Interviewer: The target is an effector-binding domain-containing protein from Actinomycetes: MNAQITTKQTDSLTIAGLTATAPDASRRSTGAVVQSLFGQVIDHMEAAGADRTTPIAHYVPDPDTPEVHITAGYAVPNGSVPGLEPHTLPPTQVASTIHQGAMATISTAYQALATWATANNRQHPLTSPTWREHYLEATGPDNSPWLVELQLELP

The starting design is a 94-residue minibinder: SREGMTPEEKKKVNRRLYYAGRLFLFLNQQLSGIIDNIEDKEAKLKLIRGMISQIKQVREKLKDIDDPKIKKLLKKFKKLQKKLEKKLKEVEAQ

Predicted complex (target, then binder):
Amino acid sequence: MNAQITTKQTDSLTIAGLTATAPDASRRSTGAVVQSLFGQVIDHMEAAGADRTTPIAHYVPDPDTPEVHITAGYAVPNGSVPGLEPHTLPPTQVASTIHQGAMATISTAYQALATWATANNRQHPLTSPTWREHYLEATGPDNSPWLVELQLELP
Amino acid sequence: SREGMTPEEKKKVNRRLYYAGRLFLFLNQQLSGIIDNIEDKEAKLKLIRGMISQIKQVREKLKDIDDPKIKKLLKKFKKLQKKLEKKLKEVEAQ
Repeated sequence: MNAQITTKQTDSLTIAGLTATAPDASRRSTGAVVQSLFGQVIDHMEAAGADRTTPIAHYVPDPDTPEVHITAGYAVPNGSVPGLEPHTLPPTQVASTIHQGAMATISTAYQALATWATANNRQHPLTSPTWREHYLEATGPDNSPWLVELQLELP
Repeated sequence: SREGMTPEEKKKVNRRLYYAGRLFLFLNQQLSGIIDNIEDKEAKLKLIRGMISQIKQVREKLKDIDDPKIKKLLKKFKKLQKKLEKKLKEVEAQ
């Protein structure tokens, strides 16, 4: 894994998407939810004739349980697509890295982000962080190579 | 004591125990499996200092909680901090 970690300030971003809850933050649990959400979101985008841009997933850990609230969607003008909800990702500072490879190996990139956050005193003290995935390129089935920008929201 | 806590207070203590326990495991793994694989001395020192800082923050936030499991975990964090401080001196001497 050649993780190069940079920090950057994000702009506000609104996506048209759907939200569901994963039982925990494991790759298996969150991946299943994200795949189901994008299947539904794509159906609504196609029915509305809306152009699709970069797919985005926003992961918000529940403050009281192991659950993770996940919104998956696409940036569209005004965030308005019938059957989908506008969801605004607020501007924030993130630690960013790009993962190239199978989604099954993405945990190494997340470990690098967590180690970086510890080394730089940018960890959340007694909570789990919110994070984002921007799916920059995907070819073929779930085991195919992916290009994904991982963004860990910083305190 | 636990006898004086409401159900909501017990939930808060359990959430803190959950997060702090997971943090302890993560930091222990960093010490045992990550630090020695870092070749750059300054990067190694930076990680060790960050781990110590994180332990200090967690210990401060948990110090006044009257719960046996929290107190036991605080003892574990204290031991881990001492190991990391020893490791820091070893790396500084290289």

Where do they meet?

Designer: The binder's first two helices lie against a target helix bearing Ala114, Thr115, Thr118 and Ala119, and the following loop through Pro125 and Leu126. The binder's Arg15 also forms a salt bridge with Asp64 in another target loop. All structures and binding effects here are computed predictions, not measurements.

Interviewer: The first step combines Tyr19Ile and Gln57Ser. Does the binder gain or lose affinity?

Designer: It is predicted to lose a great deal. The binder's Tyr19, in helix 1, rests on target Leu126 and Thr127, while its Gln57, in helix 2, grazes target Pro125. With both shortened, no reliable pose emerges. Losing the ring may matter, but the edits cannot be separated.

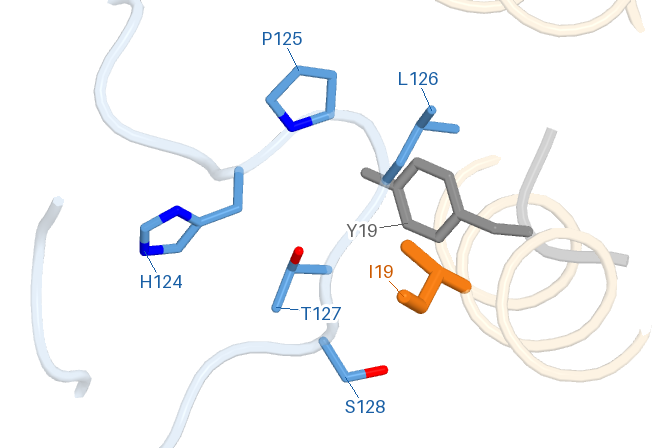
Tyr19Ile near target Pro125, Leu126 and Thr127, with the old side chain gray, the new one orange and target residues blue. Only one of the repeated predictions is pictured each time, with dashes for its possible hydrogen bonds; a bond that most other predictions lack is treated as absent in the text.

Interviewer: How does Lys61Tyr bind compared with the starting design?

Designer: More tightly, in the prediction. In helix 2, the binder's Lys61 lies against target Pro125 and Leu126. Tyrosine keeps those contacts and both packs against and hydrogen-bonds to target His124. A broad ring with a polar tip seems to suit this partly nonpolar loop. This becomes the current lead.

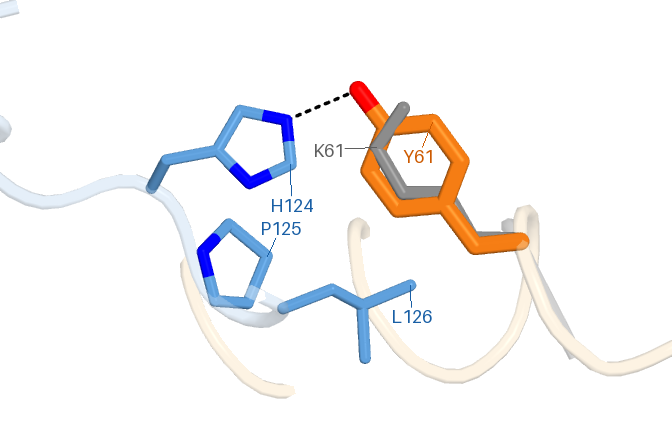
Lys61Tyr beside target His124, Pro125 and Leu126.

Interviewer: In what direction would Tyr61Val move binding?

Designer: Downward, as modelled. Valine retains target Leu126 but gives up His124 and Pro125, and the binder's Leu23 also loses Pro125. Being hydrophobic is apparently not enough without reach. Tyr61 stays.

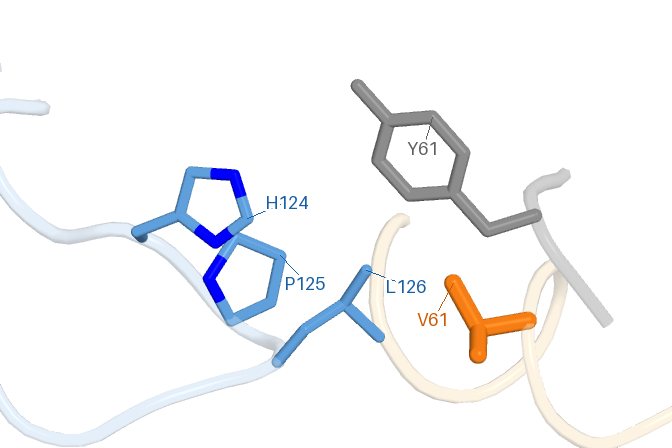
Tyr61Val beside target His124, Pro125 and Leu126.

Interviewer: Does Gly50Ala favour binding or disfavour it?

Designer: The prediction disfavours it. The binder's Gly50, in helix 2, only brushes target Thr118 and Asn121. The added methyl meets target Ala119, but the binder's Lys46 loses that residue and its Tyr61 loses target His124. Despite small gains elsewhere, the methyl may disturb how the helix sits, and it is not kept.

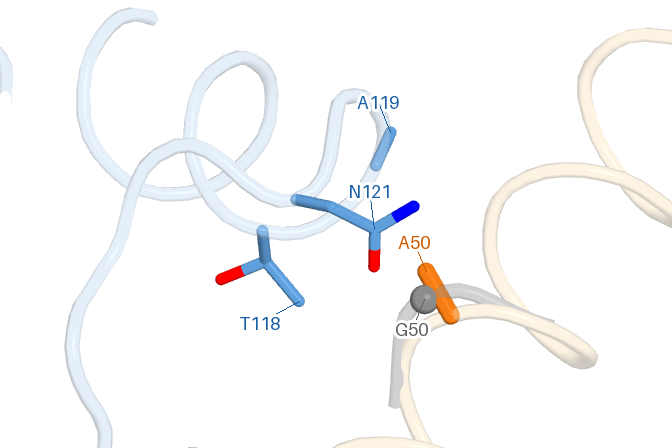
Gly50Ala near target Thr118, Ala119 and Asn121.

Interviewer: Does Leu27Asn gain or lose affinity?

Designer: It loses heavily in the computation. Neither residue at this helix 1 position makes lasting contact with the target, yet the pose shifts, and the binder's Arg16 replaces Arg15 at target Asp64. Leucine may support the binder's own packing, which polar asparagine would do poorly. Leu27 remains.

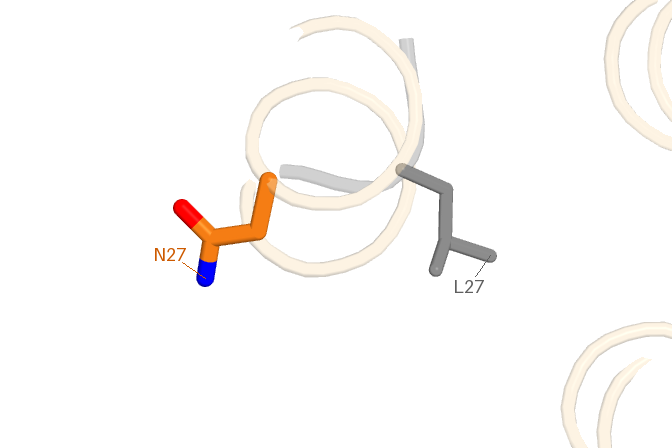
Leu27Asn, with the old binder laid onto the new pose and no target residue close enough to draw.

Interviewer: How does Leu47Tyr with Ser53Asn compare with the current lead?

Designer: It is expected to bind far more weakly. In helix 2, the binder's Leu47 nestles against target Thr115, Thr118 and Ala119, and its Ser53 skims target Asn121. The variant has no dependable pose and is dropped. Tyrosine could be too bulky for that patch, though Asn53 may share the blame.

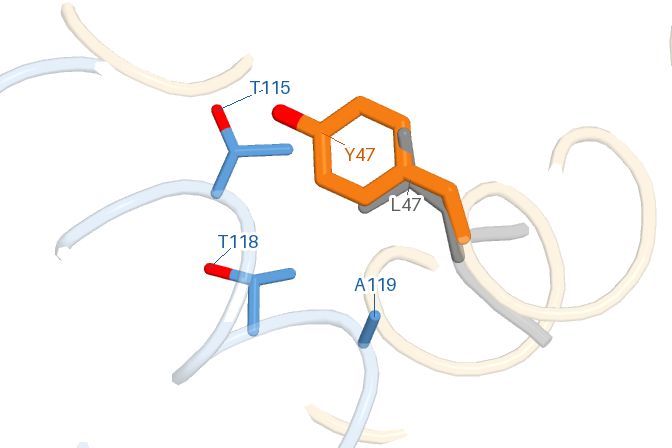
Leu47Tyr against target Thr115, Thr118 and Ala119.

Interviewer: Which way would Tyr18Asn and Arg22Phe together move binding?

Designer: Sharply downward, by prediction. In the current lead's first helix, Tyr18 leans on target Pro66 and Arg22 hydrogen-bonds to target Ser128. Asparagine lacks a ring to lay against proline, and phenylalanine cannot supply that bond. Either could explain why no convincing pose is found, and neither is kept.

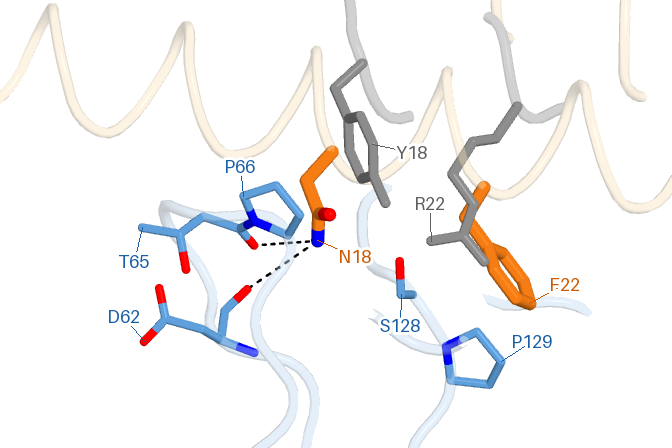
Tyr18Asn and Arg22Phe near target Asp62, Thr65, Pro66 and Ser128.

Interviewer: Does Tyr19His favour binding?

Designer: It is predicted to favour it. In the current lead, Tyr19 touches target Leu126, Thr127 and Ser128 and hydrogen-bonds to the backbone of target Asp62. Histidine keeps only Leu126 and Thr127, so the contacts do not explain the gain. A smaller polar ring may fit more easily between the loops. The current lead now carries His19 and Tyr61.

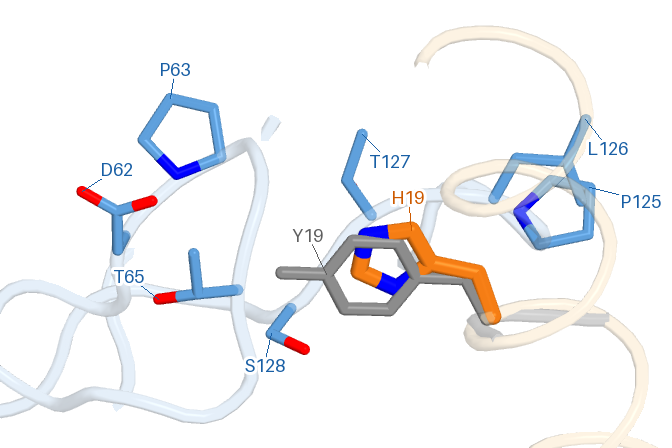
Tyr19His among target Asp62, Leu126, Thr127 and Ser128.

Interviewer: Is affinity gained or lost with Gly21Ala?

Designer: Much is lost, as modelled. The binder's Gly21, in helix 1, has no stable target contact, and alanine just grazes target Leu126. The pose moves: the binder's Ala20 and Phe24 meet that loop, while its Lys11 and Arg15 lose contact with target Asp64. The previous arrangement may have no room for a methyl, so glycine stays.

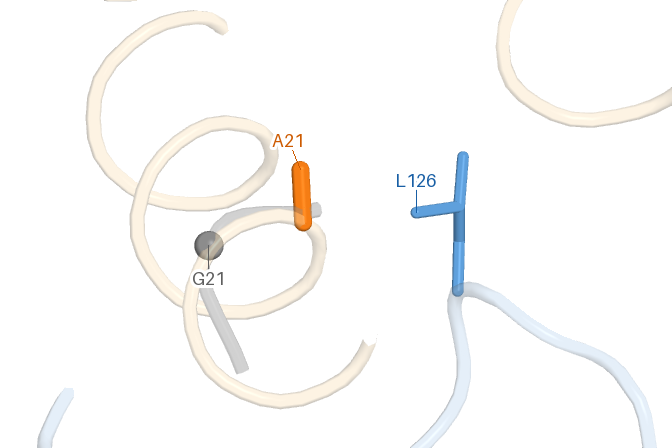
Gly21Ala near target Leu126, with the old binder laid onto the new pose.

Interviewer: Describe how Lys11Gly with Lys46Leu binds.

Designer: More weakly than the current lead, the prediction says. Glycine removes the salt bridge from the binder's Lys11, in helix 1, to target Asp64. Leu46, in helix 2, still touches target Ala119 but lacks lysine's packing and hydrogen bond with Asn120. Either polar loss could be responsible, and both lysines remain.

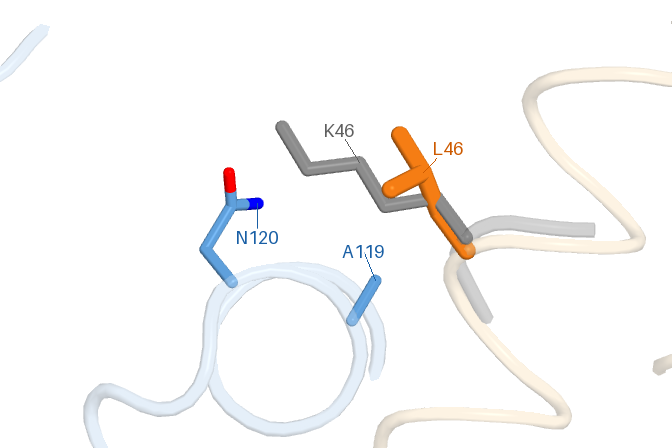
Lys46Leu beside target Ala119 and Asn120.

Interviewer: In what direction, if any, would Leu62Met move binding?

Designer: It stays about level in the computation. The binder's Leu62, in helix 2, has no lasting target contact. Flexible methionine reaches target Leu126, but the binder's Val58 switches from Leu126 to Pro125. That looks like an even trade, and the edit is not adopted.

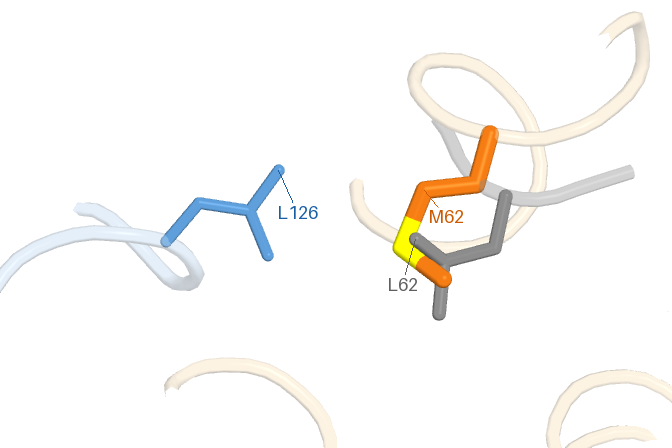
Leu62Met beside target Leu126.

Interviewer: Do Arg15Gln and Leu23Ala together favour binding?

Designer: They are predicted to disfavour it strongly. In helix 1, glutamine replaces Arg15's salt bridge to target Asp64 with a neutral hydrogen bond, and alanine barely reaches target Pro125, where Leu23 packs. The binder's Gln54 also loses a hydrogen bond to the backbone of target Gln123. Lost charge and lost bulk are both plausible causes. The current lead stands.

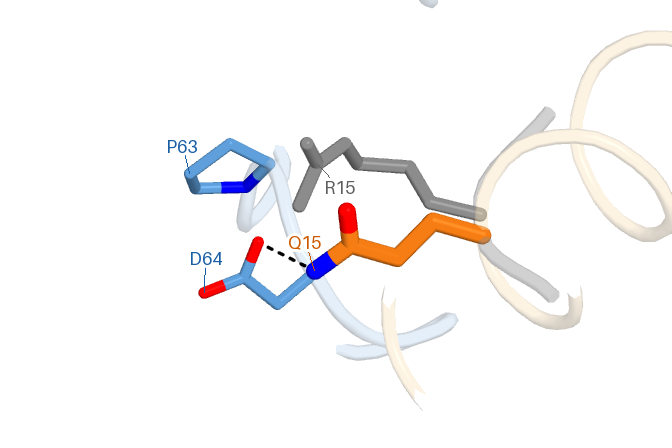
Arg15Gln beside target Pro63 and Asp64.

Interviewer: Does Glu60Lys gain or lose affinity?

Designer: Neither, really; predicted affinity is about unchanged. This helix 2 position holds no steady contact with the target before or after, which probably explains why reversing its charge matters little, although the binder's Arg15 packs less against target Asp64. Glu60 stays.

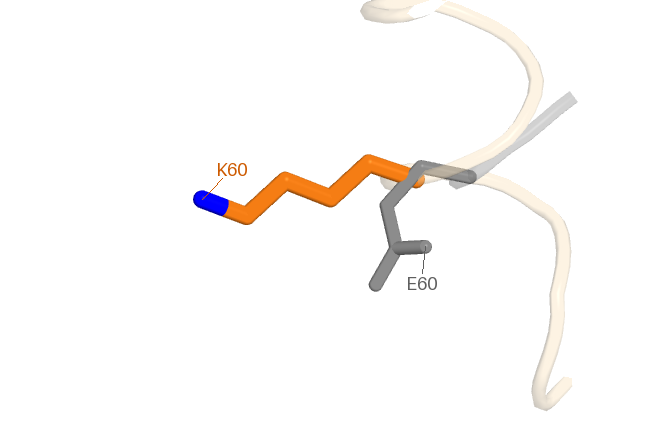
Glu60Lys, with no target residue close enough to draw.

Interviewer: How does Gly50Ala bind now that the binder carries His19?

Designer: More weakly than the current lead, as computed. Alanine again meets target Ala119 while the binder's Lys46 loses it, and this time its Tyr61 slips off target Pro125. The edit is set aside.

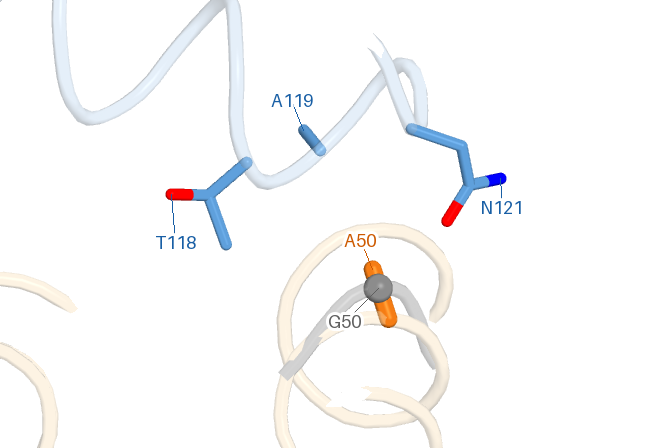
Gly50Ala near target Thr118, Ala119 and Asn121.

Interviewer: Which way would Leu23Arg together with Gly50Ala move binding?

Designer: Upward, in the prediction. Where the binder's Leu23 packs against target Pro125, arginine hydrogen-bonds to target Ser128 and the backbone of Asp62, Thr65 and Glu67. Its long reach and multiple donors suit exposed loop carbonyls. The binder's Ala50 meets target Ala119. The pose shifts, and the binder's Arg16 takes over the salt bridge to target Asp64 from Lys11 and Arg15. Since Gly50Ala alone is unfavourable, Arg23 probably drives the gain, but it may need Ala50 in this pose. Both are kept.

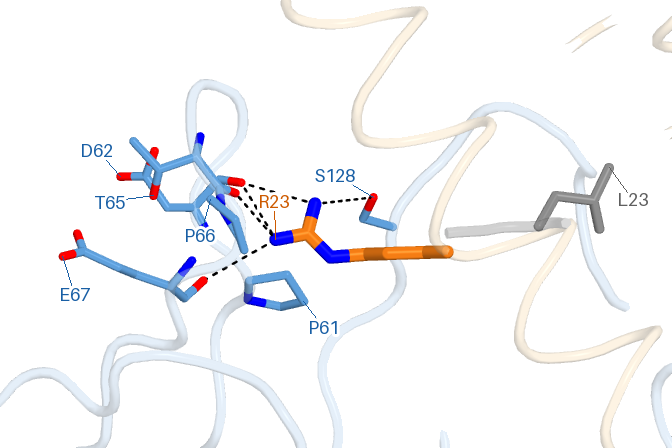
Leu23Arg near target Asp62, Thr65, Glu67 and Ser128, with the old binder laid onto the new pose.

Interviewer: Which design is best overall?

Designer: That one, carrying Tyr19His, Leu23Arg, Gly50Ala and Lys61Tyr. Its interface is confidently modelled, and it is predicted to bind far better than the start: SREGMTPEEKKKVNRRLYHAGRRFLFLNQQLSGIIDNIEDKEAKLKLIRAMISQIKQVREYLKDIDDPKIKKLLKKFKKLQKKLEKKLKEVEAQ

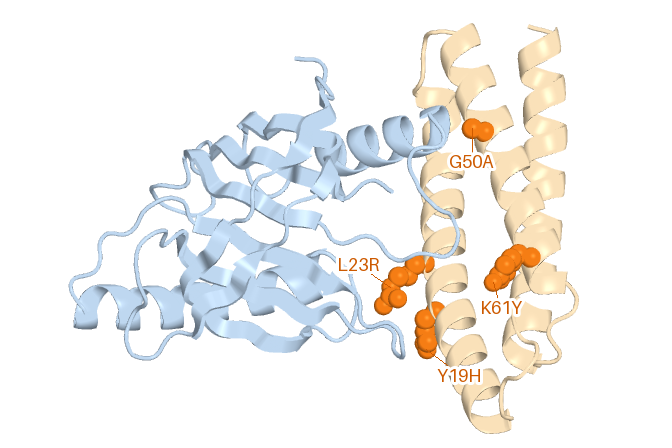
The final complex, with the target pale blue, the binder pale orange and the side chains that differ from the start as orange spheres.

Interviewer: What does this target want from a binder?

Designer: At the target loop from Asp62 to Glu67, the predictions favour positive charge and hydrogen-bond donors: the binder's Arg23 for the backbone, Arg15 and Arg16 around Asp64, and His19, which now also bonds to the Asp64 backbone.

At target Pro125 and Leu126, they favour nonpolar surface, supplied by the binder's Ala20, Phe24, Val58, Leu62 and Tyr61, though that tyrosine now touches only Leu126. Along the target helix, they favour aliphatic side chains, the binder's Leu31, Ile34 and Leu47, edged by its Lys46 and Gln54 bonding to target Asn120 and Asn121.

In the binder, they argue against valine at 61, asparagine at 27, alanine at 21, and alanine at 50 without Arg23. Bulk at 47 and stripping the charges that face Asp64 also look risky, though those edits appear only in pairs.